Researcher: How does an antibody grip a site that combines a helix, an exposed strand and a tail rich in both acidic and basic side chains? The target is a UPF0033 domain-containing protein from unclassified Euryarchaeota.

Target sequence: MSKVRRVDVLGFYCPVPVHEARRALNEMKEGEILEVISDDPETLHDIPALVARLNITLESVTENAGEFTFRLKNSEGKK

Starting antibody Fv: VH: QVQLQQSGAELVRAGSSVKMSCKASGYDFTSRAMNWVKQRPGQGLEWIGYIDPYDGDGSYNEKFKGKTTLTVDRSSSTAYMQLRSLTSEDAAVYFCARRNYDDDDDSINGLYSWGQGTTLTVSS VL: DIQMTQTTSSLSASLGDRVTISCRASQDIYNAVNWYQQKPDGTVKLLIYYADNLASGVPSRFSGSGSGTDYSLTISNLEHEDIATYFCQQRLIVPWTFGGGTKLEIK

Predicted structure:
């Protein structure tokens, strides 16, 4: 089972959520899953825009009660 | 030189299963995920999923989760795709493909290397 | 799922022409688009990645452009070897969907 790391940035606004996501993405290991949890609507644009430039798989973006969860996977290739 | 050599054409009865192969050479097989793509006659391409030979983990297009199983054999540098419960909708050409091996260019996420394709025909 | 639409299914042009093939995403994909060439013999080749980057070994007469939901592949100075079908693909979010393809023929 892949190891899931959660990055909880609830209650923070731009640019904190993107900066914390970028930091976590730079630390990702092969096979790791990163879940970024945010309640800042700007992250619906910012996180996809960030990962579109990276070799990371965006598996899903879900919303529950104003909380957004971005599921990112590092199993596309070389670490 | 990266080469992806796929197994030969298959003629298989509806309801049965088929397993096709993609043998990789010219690079470290464990360094990049192996992707699979379907092309029905006269139609576009569909991404099926990938498998990472490093840890055997992967990702599937939800449409194909009940239809396909992706596996690897690291000792032979070969990726496999099994299709089960074949129907006429499974008749297609299937490609294996992987993205660029260049270590210094992690921004390349396109499928740079493609196999020649395996044609599957399904009979009644 | 993100839908990728290539409204032009076939295109006829002359040697030396400049052609543009369009692709539209059902939502913003932040330049996460690749372009592929499929020759008549079925072989597939990556042309462009991340909207406008030329893949290794691809002639400079190919170029990509676009942003947001609208993307294009341009082929300048058409040659016989450019007879092929061209597909766009989004790589933003799984499943990584392809456009329906644009078949290029040369008169």
């Amino acid at each position: 089972m892949s190891k899931v790391r959660r990055v909880d940035v609830l209650g923070f606004y731009c640019p904190v959520p993107v900066h914390e996501a970028r930091r976590a993405l730079n630390e990702m290991k092969e096979g790791e899953i990163l879940e970024v949890i945010s309640d800042d609507p700007e992250t619906l644009h910012d996180i996809p825009a960030l990962v579109a430039r990276l070799n990371i798989t965006l598996e899903s973006v879900t919303e529950n009660a104003g909380e957004f969860t971005f599921r990112l996977k590092n199993s596309e290739g070389k670490k | 030189q990266v080469q992806l050599q796929q197994s030969g054409a298959e003629l298989v009865r509806a309801g049965s299963s088929v397993k096709m192969s993609c043998k990789a050479s010219g690079y470290d097989f464990t360094s990049r995920a192996m992707n699979w793509v379907k092309q029905r006659p006269g139609q576009g391409l569909e991404w099926i999923g990938y498998i990472d030979p490093y840890d055997g983990d992967g990702s599937y297009n939800e449409k194909f989760k009940g239809k396909t199983t992706l596996t690897v054999d690291r000792s032979s540098s070969t990726a496999y795709m099994q299709l089960r419960s074949l129907t006429s909708e499974d008749a297609a050409v299937y490609f294996c493909a992987r993205r660029n091996y260049d270590d210094d260019d992690d921004s390349i996420n396109g499928l740079y290397s493609w196999g020649q394709g395996t044609t599957l025909t399904v009979s009644s | 799922d993100i839908q990728m639409t290539q409204t032009t299914s076939s295109l006829s042009a002359s040697l030396g022409d400049r052609v543009t093939i369009s692709c539209r995403a059902s939502q913003d994909i932040y330049n996460a688009v690749n372009w592929y060439q499929q020759k008549p013999d079925g072989t597939v080749k990556l042309l462009i990645y991340y909207a406008d980057n030329l893949a290794s070994g691809v002639p400079s007469r190919f170029s990509g452009s676009g942003s947001g939901t609208d993307y294009s592949l341009t082929i300048s100075n058409l040659e016989h070897e450019d007879i092929a079908t061209y597909f766009c693909q989004q790589r933003l979010i799984v499943p990584w969907t392809f456009g329906g393809g644009t078949k290029l023929e040369i008169k």

Modeller: It has to match shape while finding partners for buried polar groups. All structures and binding outcomes here come from prediction, with nothing measured experimentally. H: and L: mark the antibody's heavy and light chains, each numbered sequentially, and unprefixed residues are the target's. Each variant is built on the current lead, the best design so far, and compared with it.

Researcher: What does H:R32K/L:R91H do to the starting design?

Modeller: It is predicted to bind more weakly. H:32 in CDR-H1 only grazes the tail either way, but L:R91 in CDR-L3 gives up its salt bridge with E76, and H:A33 loses its backbone hydrogen bond there. Histidine, shorter and mostly neutral, is probably a poor partner for that glutamate, though the substitutions come together.

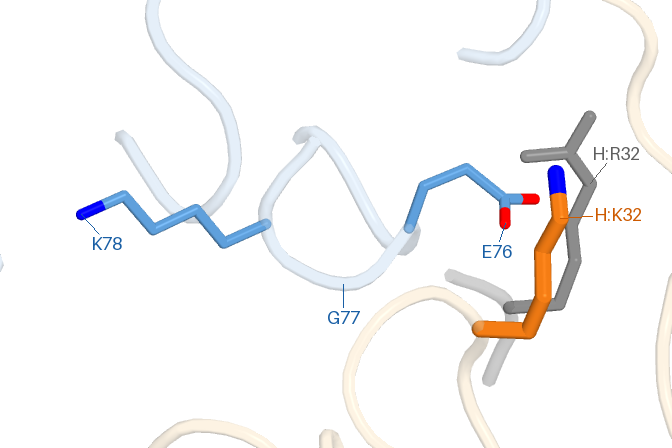
H:R32K near E76, G77 and K78, with the old side chain gray, the new one orange and target residues blue. These views use one predicted model apiece and draw its polar contacts as dashes; the discussion ignores those that don't recur across predictions.

Researcher: And H:D57E/L:Y30N?

Modeller: The modelled interface deteriorates sharply, leaving no reliable placement of the antibody. H:D57 in CDR-H2 had bonded to S2 and K73, while L:Y30 in CDR-L1 lay against H45, P48 and A49 of the helix. Either change could be responsible.

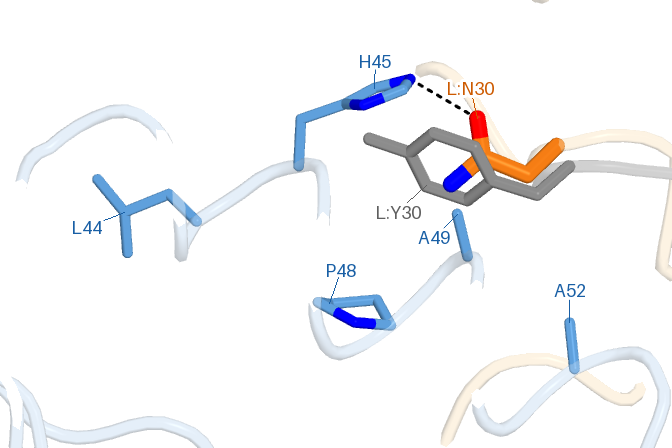
L:Y30N beside H45, P48 and A49.

Researcher: What about H:D52N alone?

Modeller: This variant is predicted to bind more tightly and becomes the current lead. The CDR-H2 aspartate sat close to E30, acid against acid. Asparagine hydrogen-bonds to E30 and the S75 backbone, and H:S59 gains a bond to E59. A neutral hydrogen-bond donor of the same size plausibly relieves the repulsion.

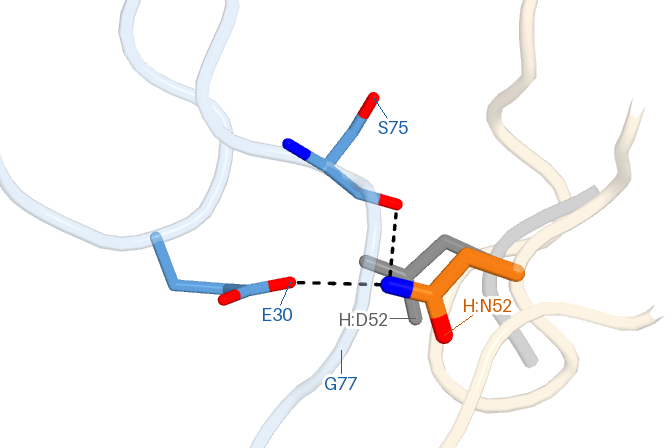
H:D52N beside E30 and S75.

Researcher: How does H:D57S/H:N109I compare?

Modeller: Predicted binding is essentially unchanged, so the lead stays. Serine drops the salt bridge with K73, and the CDR-H3 isoleucine merely brushes A52, L54 and N55. That bridge looks dispensable, unless the isoleucine compensates.

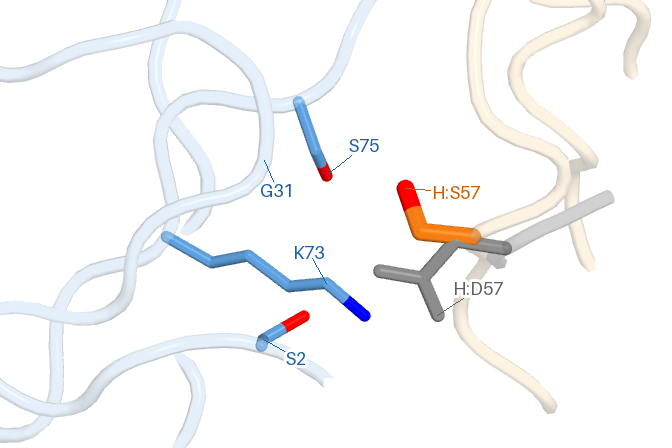
H:D57S near S2 and K73.

Researcher: What happens with L:V94M?

Modeller: The modelled interface deteriorates. This CDR-L3 position keeps its backbone bond with L58 and its contact with E59, and methionine also reaches T57. However, H:Y50 loses its hydrogen bond to T57, and H:S31 and H:A33 lose their backbone bonds to the tail. The longer side chain may nudge the heavy chain out of position.

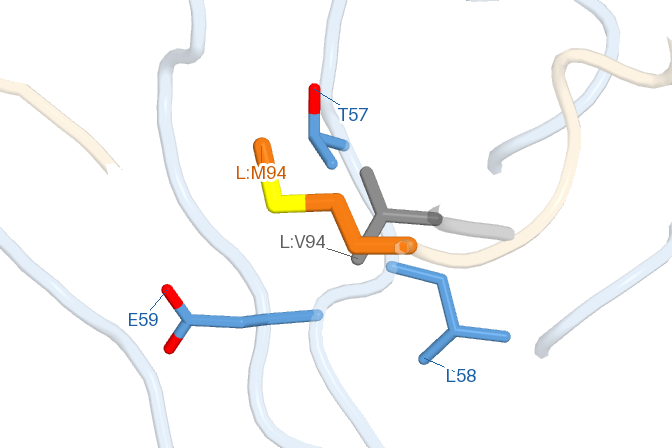
L:V94M beside T57, L58 and E59.

Researcher: And H:R32G/H:D57W?

Modeller: The modelled interface holds about level, and neither substitution is kept. Tryptophan trades the K73 salt bridge for contact with M1, S2, I33 and K73. Glycine skims the tail much as arginine did, while H:Y101 gains a bond to the E76 backbone. Gains and losses may cancel.

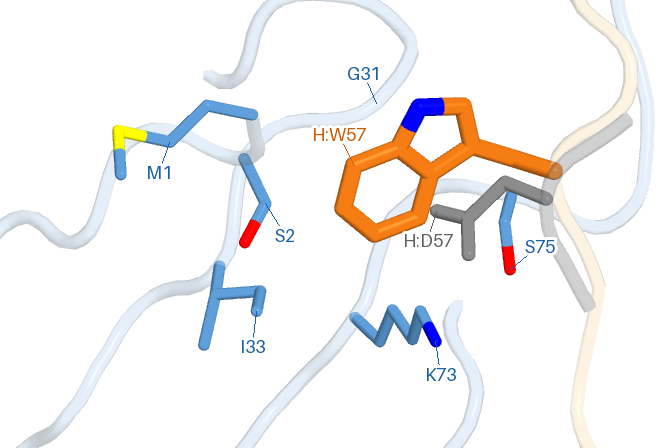
H:D57W near M1, S2, I33 and K73.

Researcher: What does H:N52D/H:N100R give?

Modeller: Little changes in predicted binding, and the lead stands. Aspartate again faces E30 in place of asparagine's hydrogen bonds, while H:100 in CDR-H3 makes no lasting contact before or after. The added positive charge might offset the repulsion, but the contacts don't explain the tie.

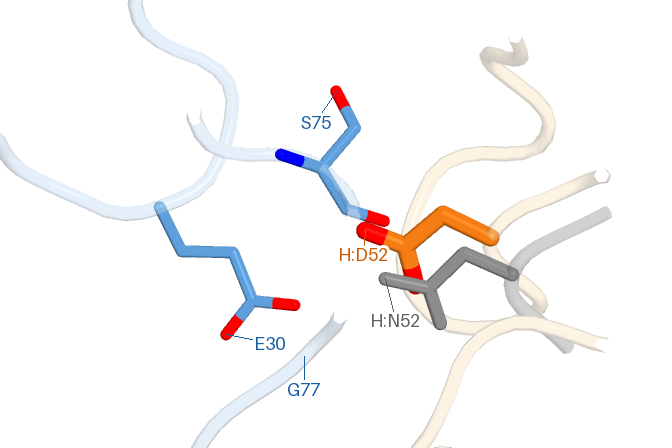
H:N52D beside E30 and S75.

Researcher: How about H:Y50N/L:D28K?

Modeller: It is predicted to bind far more weakly, with no trustworthy bound arrangement. H:Y50 in CDR-H2 had hydrogen-bonded to T57 and S75 and rested against S75 and E76, whereas L:D28 in CDR-L1 had no stable contact. Losing the ring that spans strand and tail is the likelier cause, though it isn't isolated.

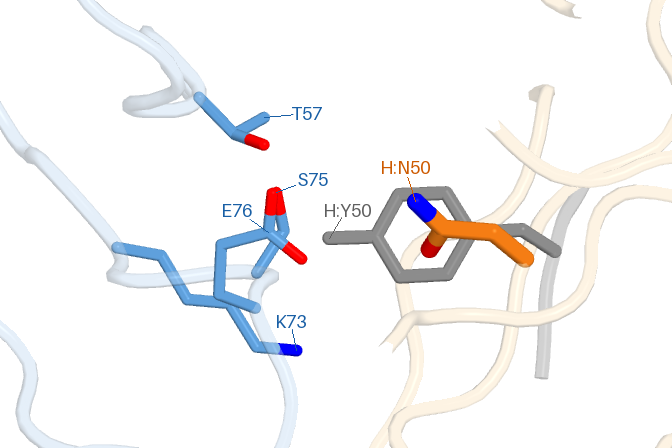
H:Y50N near T57, S75 and E76.

Researcher: And H:S31Q/L:Y30N?

Modeller: Weaker binding is predicted. Asparagine hydrogen-bonds to H45 but gives up tyrosine's contact with P48 and A49. In CDR-H1, H:31 loses its backbone bond with K78, and the bonds from H:N52 to S75 and H:S59 to E59 also go. The new bonds at the helix apparently cannot cover these losses.

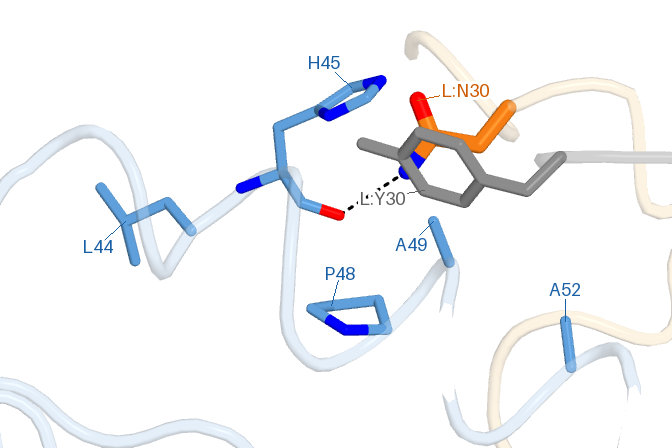
L:Y30N near H45, P48 and A49.

Researcher: What comes of H:I108Y/H:Y112A?

Modeller: The modelled interface improves, making this the current lead. Neither CDR-H3 residue had a lasting target contact, and now only the new tyrosine grazes N55. The contacts don't explain the gain, which might involve the loop's own shape.

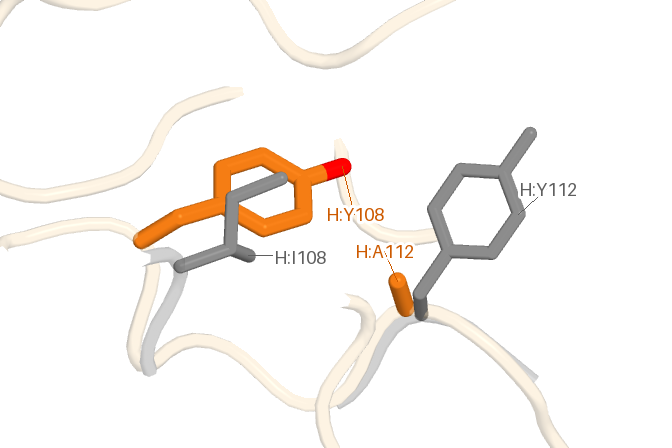
H:I108Y/H:Y112A, with no target residue near enough to draw.

Researcher: What does H:N52L do?

Modeller: Predicted binding becomes much weaker. Leucine still touches S75, but its hydrocarbon side chain cannot keep the hydrogen bonds to E30 and the S75 backbone. The H:S31 and H:A33 bonds to the tail disappear too, as does the H:Y50 bond to T57. This spot seems to need polarity.

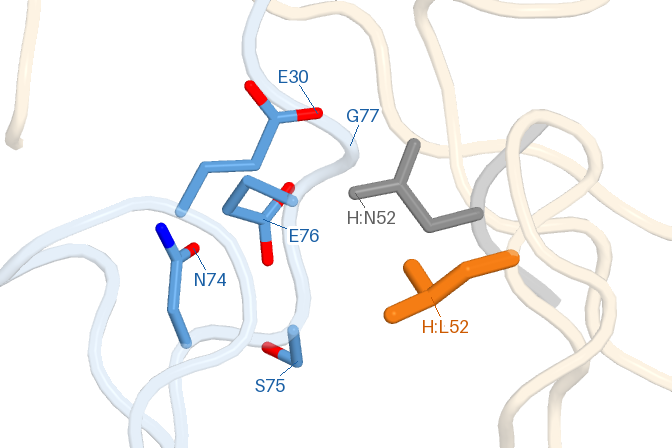
H:N52L beside E30, S75 and E76.

Researcher: And L:R91Q?

Modeller: The modelled interface deteriorates greatly. Glutamine loses the E76 salt bridge and finds no stable partner. Although H:A33 and H:N52 form new bonds to E76, the original bonds from CDR-H1 to the tail's backbone are lost. Arginine's charge and reach probably hold E76 where the heavy chain can engage the tail.

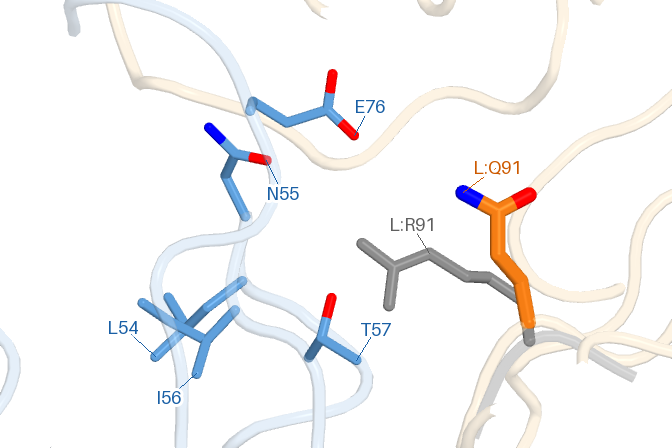
L:R91Q near I56, T57 and E76.

Researcher: How does H:N52Q fare?

Modeller: It is predicted to bind more weakly. Glutamine keeps the amide and still touches S75, yet makes neither of asparagine's hydrogen bonds. The H:S31 bond to K78 and the H:Y50 bond to T57 also go. One extra methylene presumably misplaces the amide, so length matters as well as polarity.

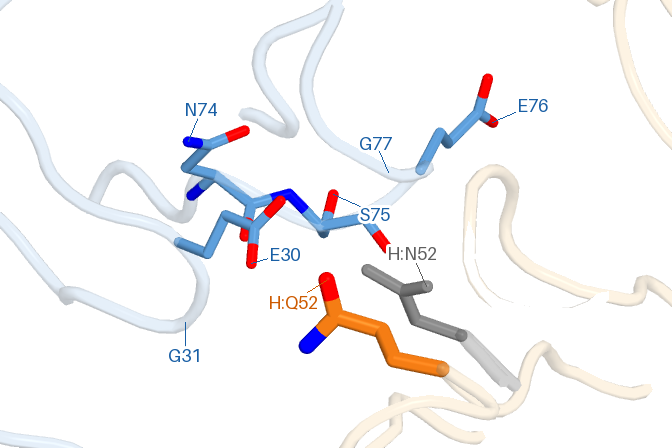
H:N52Q beside E30, S75 and E76.

Researcher: What about H:Y54R/L:Y30A?

Modeller: Tighter binding is predicted, and this becomes the current lead. In CDR-H2, tyrosine only rested against E30, while arginine forms a salt bridge with it, despite lying near the positive K78. Alanine retains just the A49 contact, perhaps making room for the new hydrogen bond from L:D28 to H45. Either substitution, or both, could supply the gain.

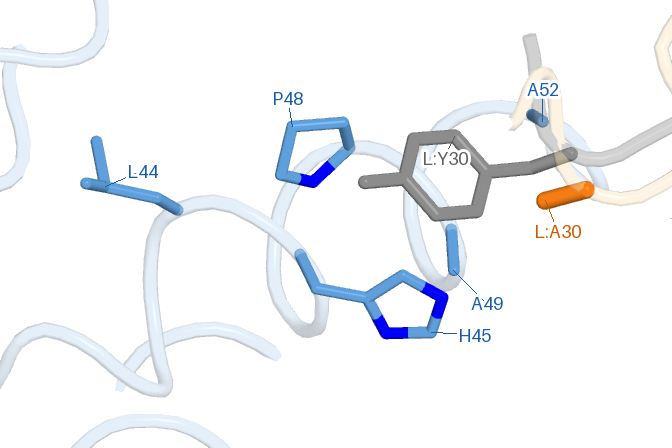
L:Y30A beside H45, P48 and A49.

Researcher: And H:D57H/H:R99H?

Modeller: The modelled interface deteriorates severely. H:57 loses its bonds to S2 and K73, H:99 in CDR-H3 loses its hydrogen bond to N55, and the CDR-H1 bonds to the tail go too. Since H:57 accepted serine and tryptophan in other pairs, suspicion leans toward losing the arginine.

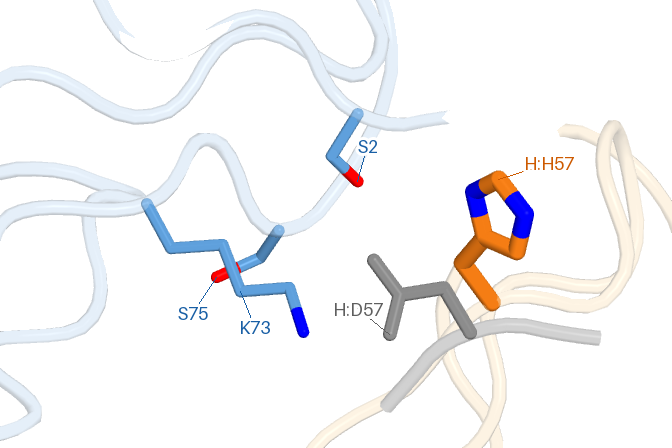
H:D57H near S2, K73 and S75.

Researcher: What does H:Y50L/L:R91G give?

Modeller: It is predicted to bind much more weakly. Leucine touches only S75, abandoning T57 and E76. Glycine loses both the E76 salt bridge and a hydrogen bond to the I56 backbone, and CDR-H1 again loses its bonds to the tail. Removing two side chains around E76 probably leaves it poorly supported.

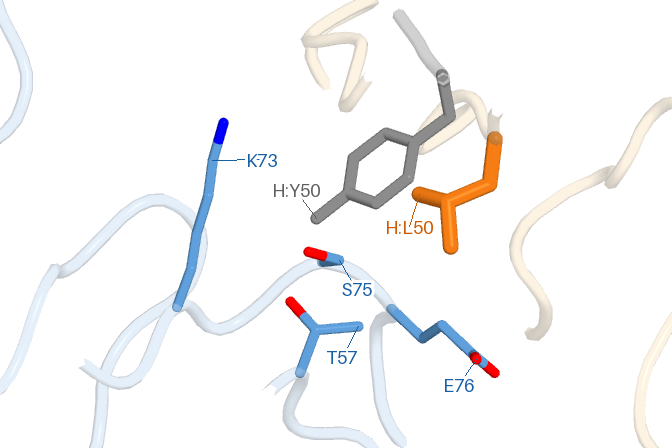
H:Y50L near T57, S75 and E76.

Researcher: And H:S107Y?

Modeller: Predicted binding stays about the same, so the lead is retained. The CDR-H3 serine just brushed R53 on the helix, and tyrosine lies against it. Extra contact with a flexible arginine may be worth little.

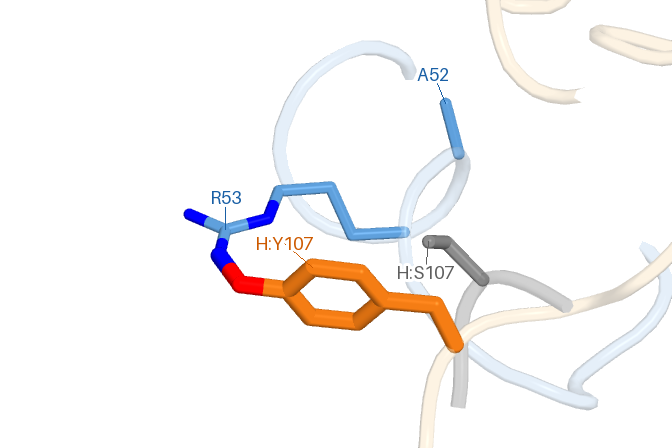
H:S107Y beside A52 and R53.

Researcher: What happens with H:R99Y/L:Y50H?

Modeller: Far weaker binding is predicted. Tyrosine at H:99 touches E76 but loses the N55 hydrogen bond. In CDR-L2, histidine hydrogen-bonds to R53 but gives up contact with A52. H:S31 and H:R32 also lose their bonds to K78. Replacing H:R99 again accompanies a loosened tail, though it is never changed alone.

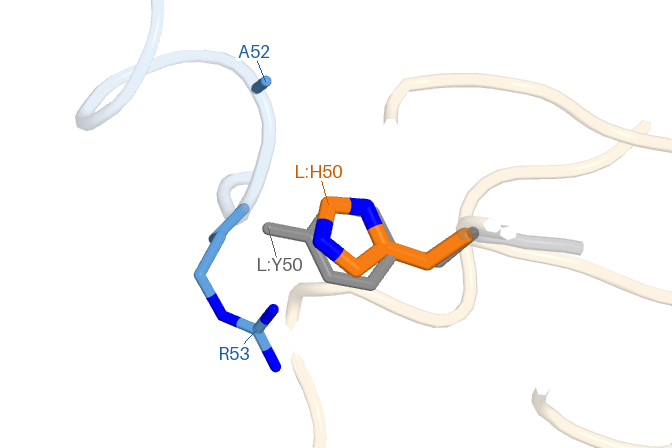
L:Y50H beside A52 and R53.

Researcher: Which design comes out best overall?

Modeller: The one carrying H:D52N/H:Y54R/H:I108Y/H:Y112A/L:Y30A. It is predicted to bind far more tightly than the start, with a confidently modelled interface.

Final sequence: VH: QVQLQQSGAELVRAGSSVKMSCKASGYDFTSRAMNWVKQRPGQGLEWIGYINPRDGDGSYNEKFKGKTTLTVDRSSSTAYMQLRSLTSEDAAVYFCARRNYDDDDDSYNGLASWGQGTTLTVSS VL: DIQMTQTTSSLSASLGDRVTISCRASQDIANAVNWYQQKPDGTVKLLIYYADNLASGVPSRFSGSGSGTDYSLTISNLEHEDIATYFCQQRLIVPWTFGGGTKLEIK

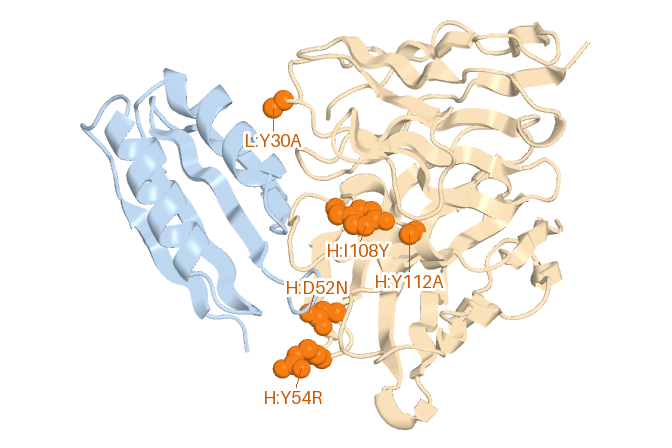
The whole final complex, with the target pale blue, the binder pale orange and side chains that differ from the start as orange spheres.

Researcher: So what does this target want from a binder?

Modeller: The predictions favor a firm hold on the tail, with L:R91 pairing with E76, H:S31 and H:A33 bonding to the backbone, and H:N52 offering a short, neutral amide to S75. Along the strand, they favor compact L:V94 bonding to the L58 backbone, with L:I93 and L:W96 packed nearby.

Paired substitutions give less certain support for tyrosine at H:50, arginine at H:99 beside N55, and arginine at H:54 facing E30 together with alanine at L:30. The H:I108Y/H:Y112A pair is also favored, for reasons the contacts don't reveal.

Avoid leucine or glutamine at H:52, and be wary of aspartate there. Avoid removing the charge at L:91 or putting methionine at L:94. In these models, extra contacts seldom help when the hydrogen bonds holding the tail are lost.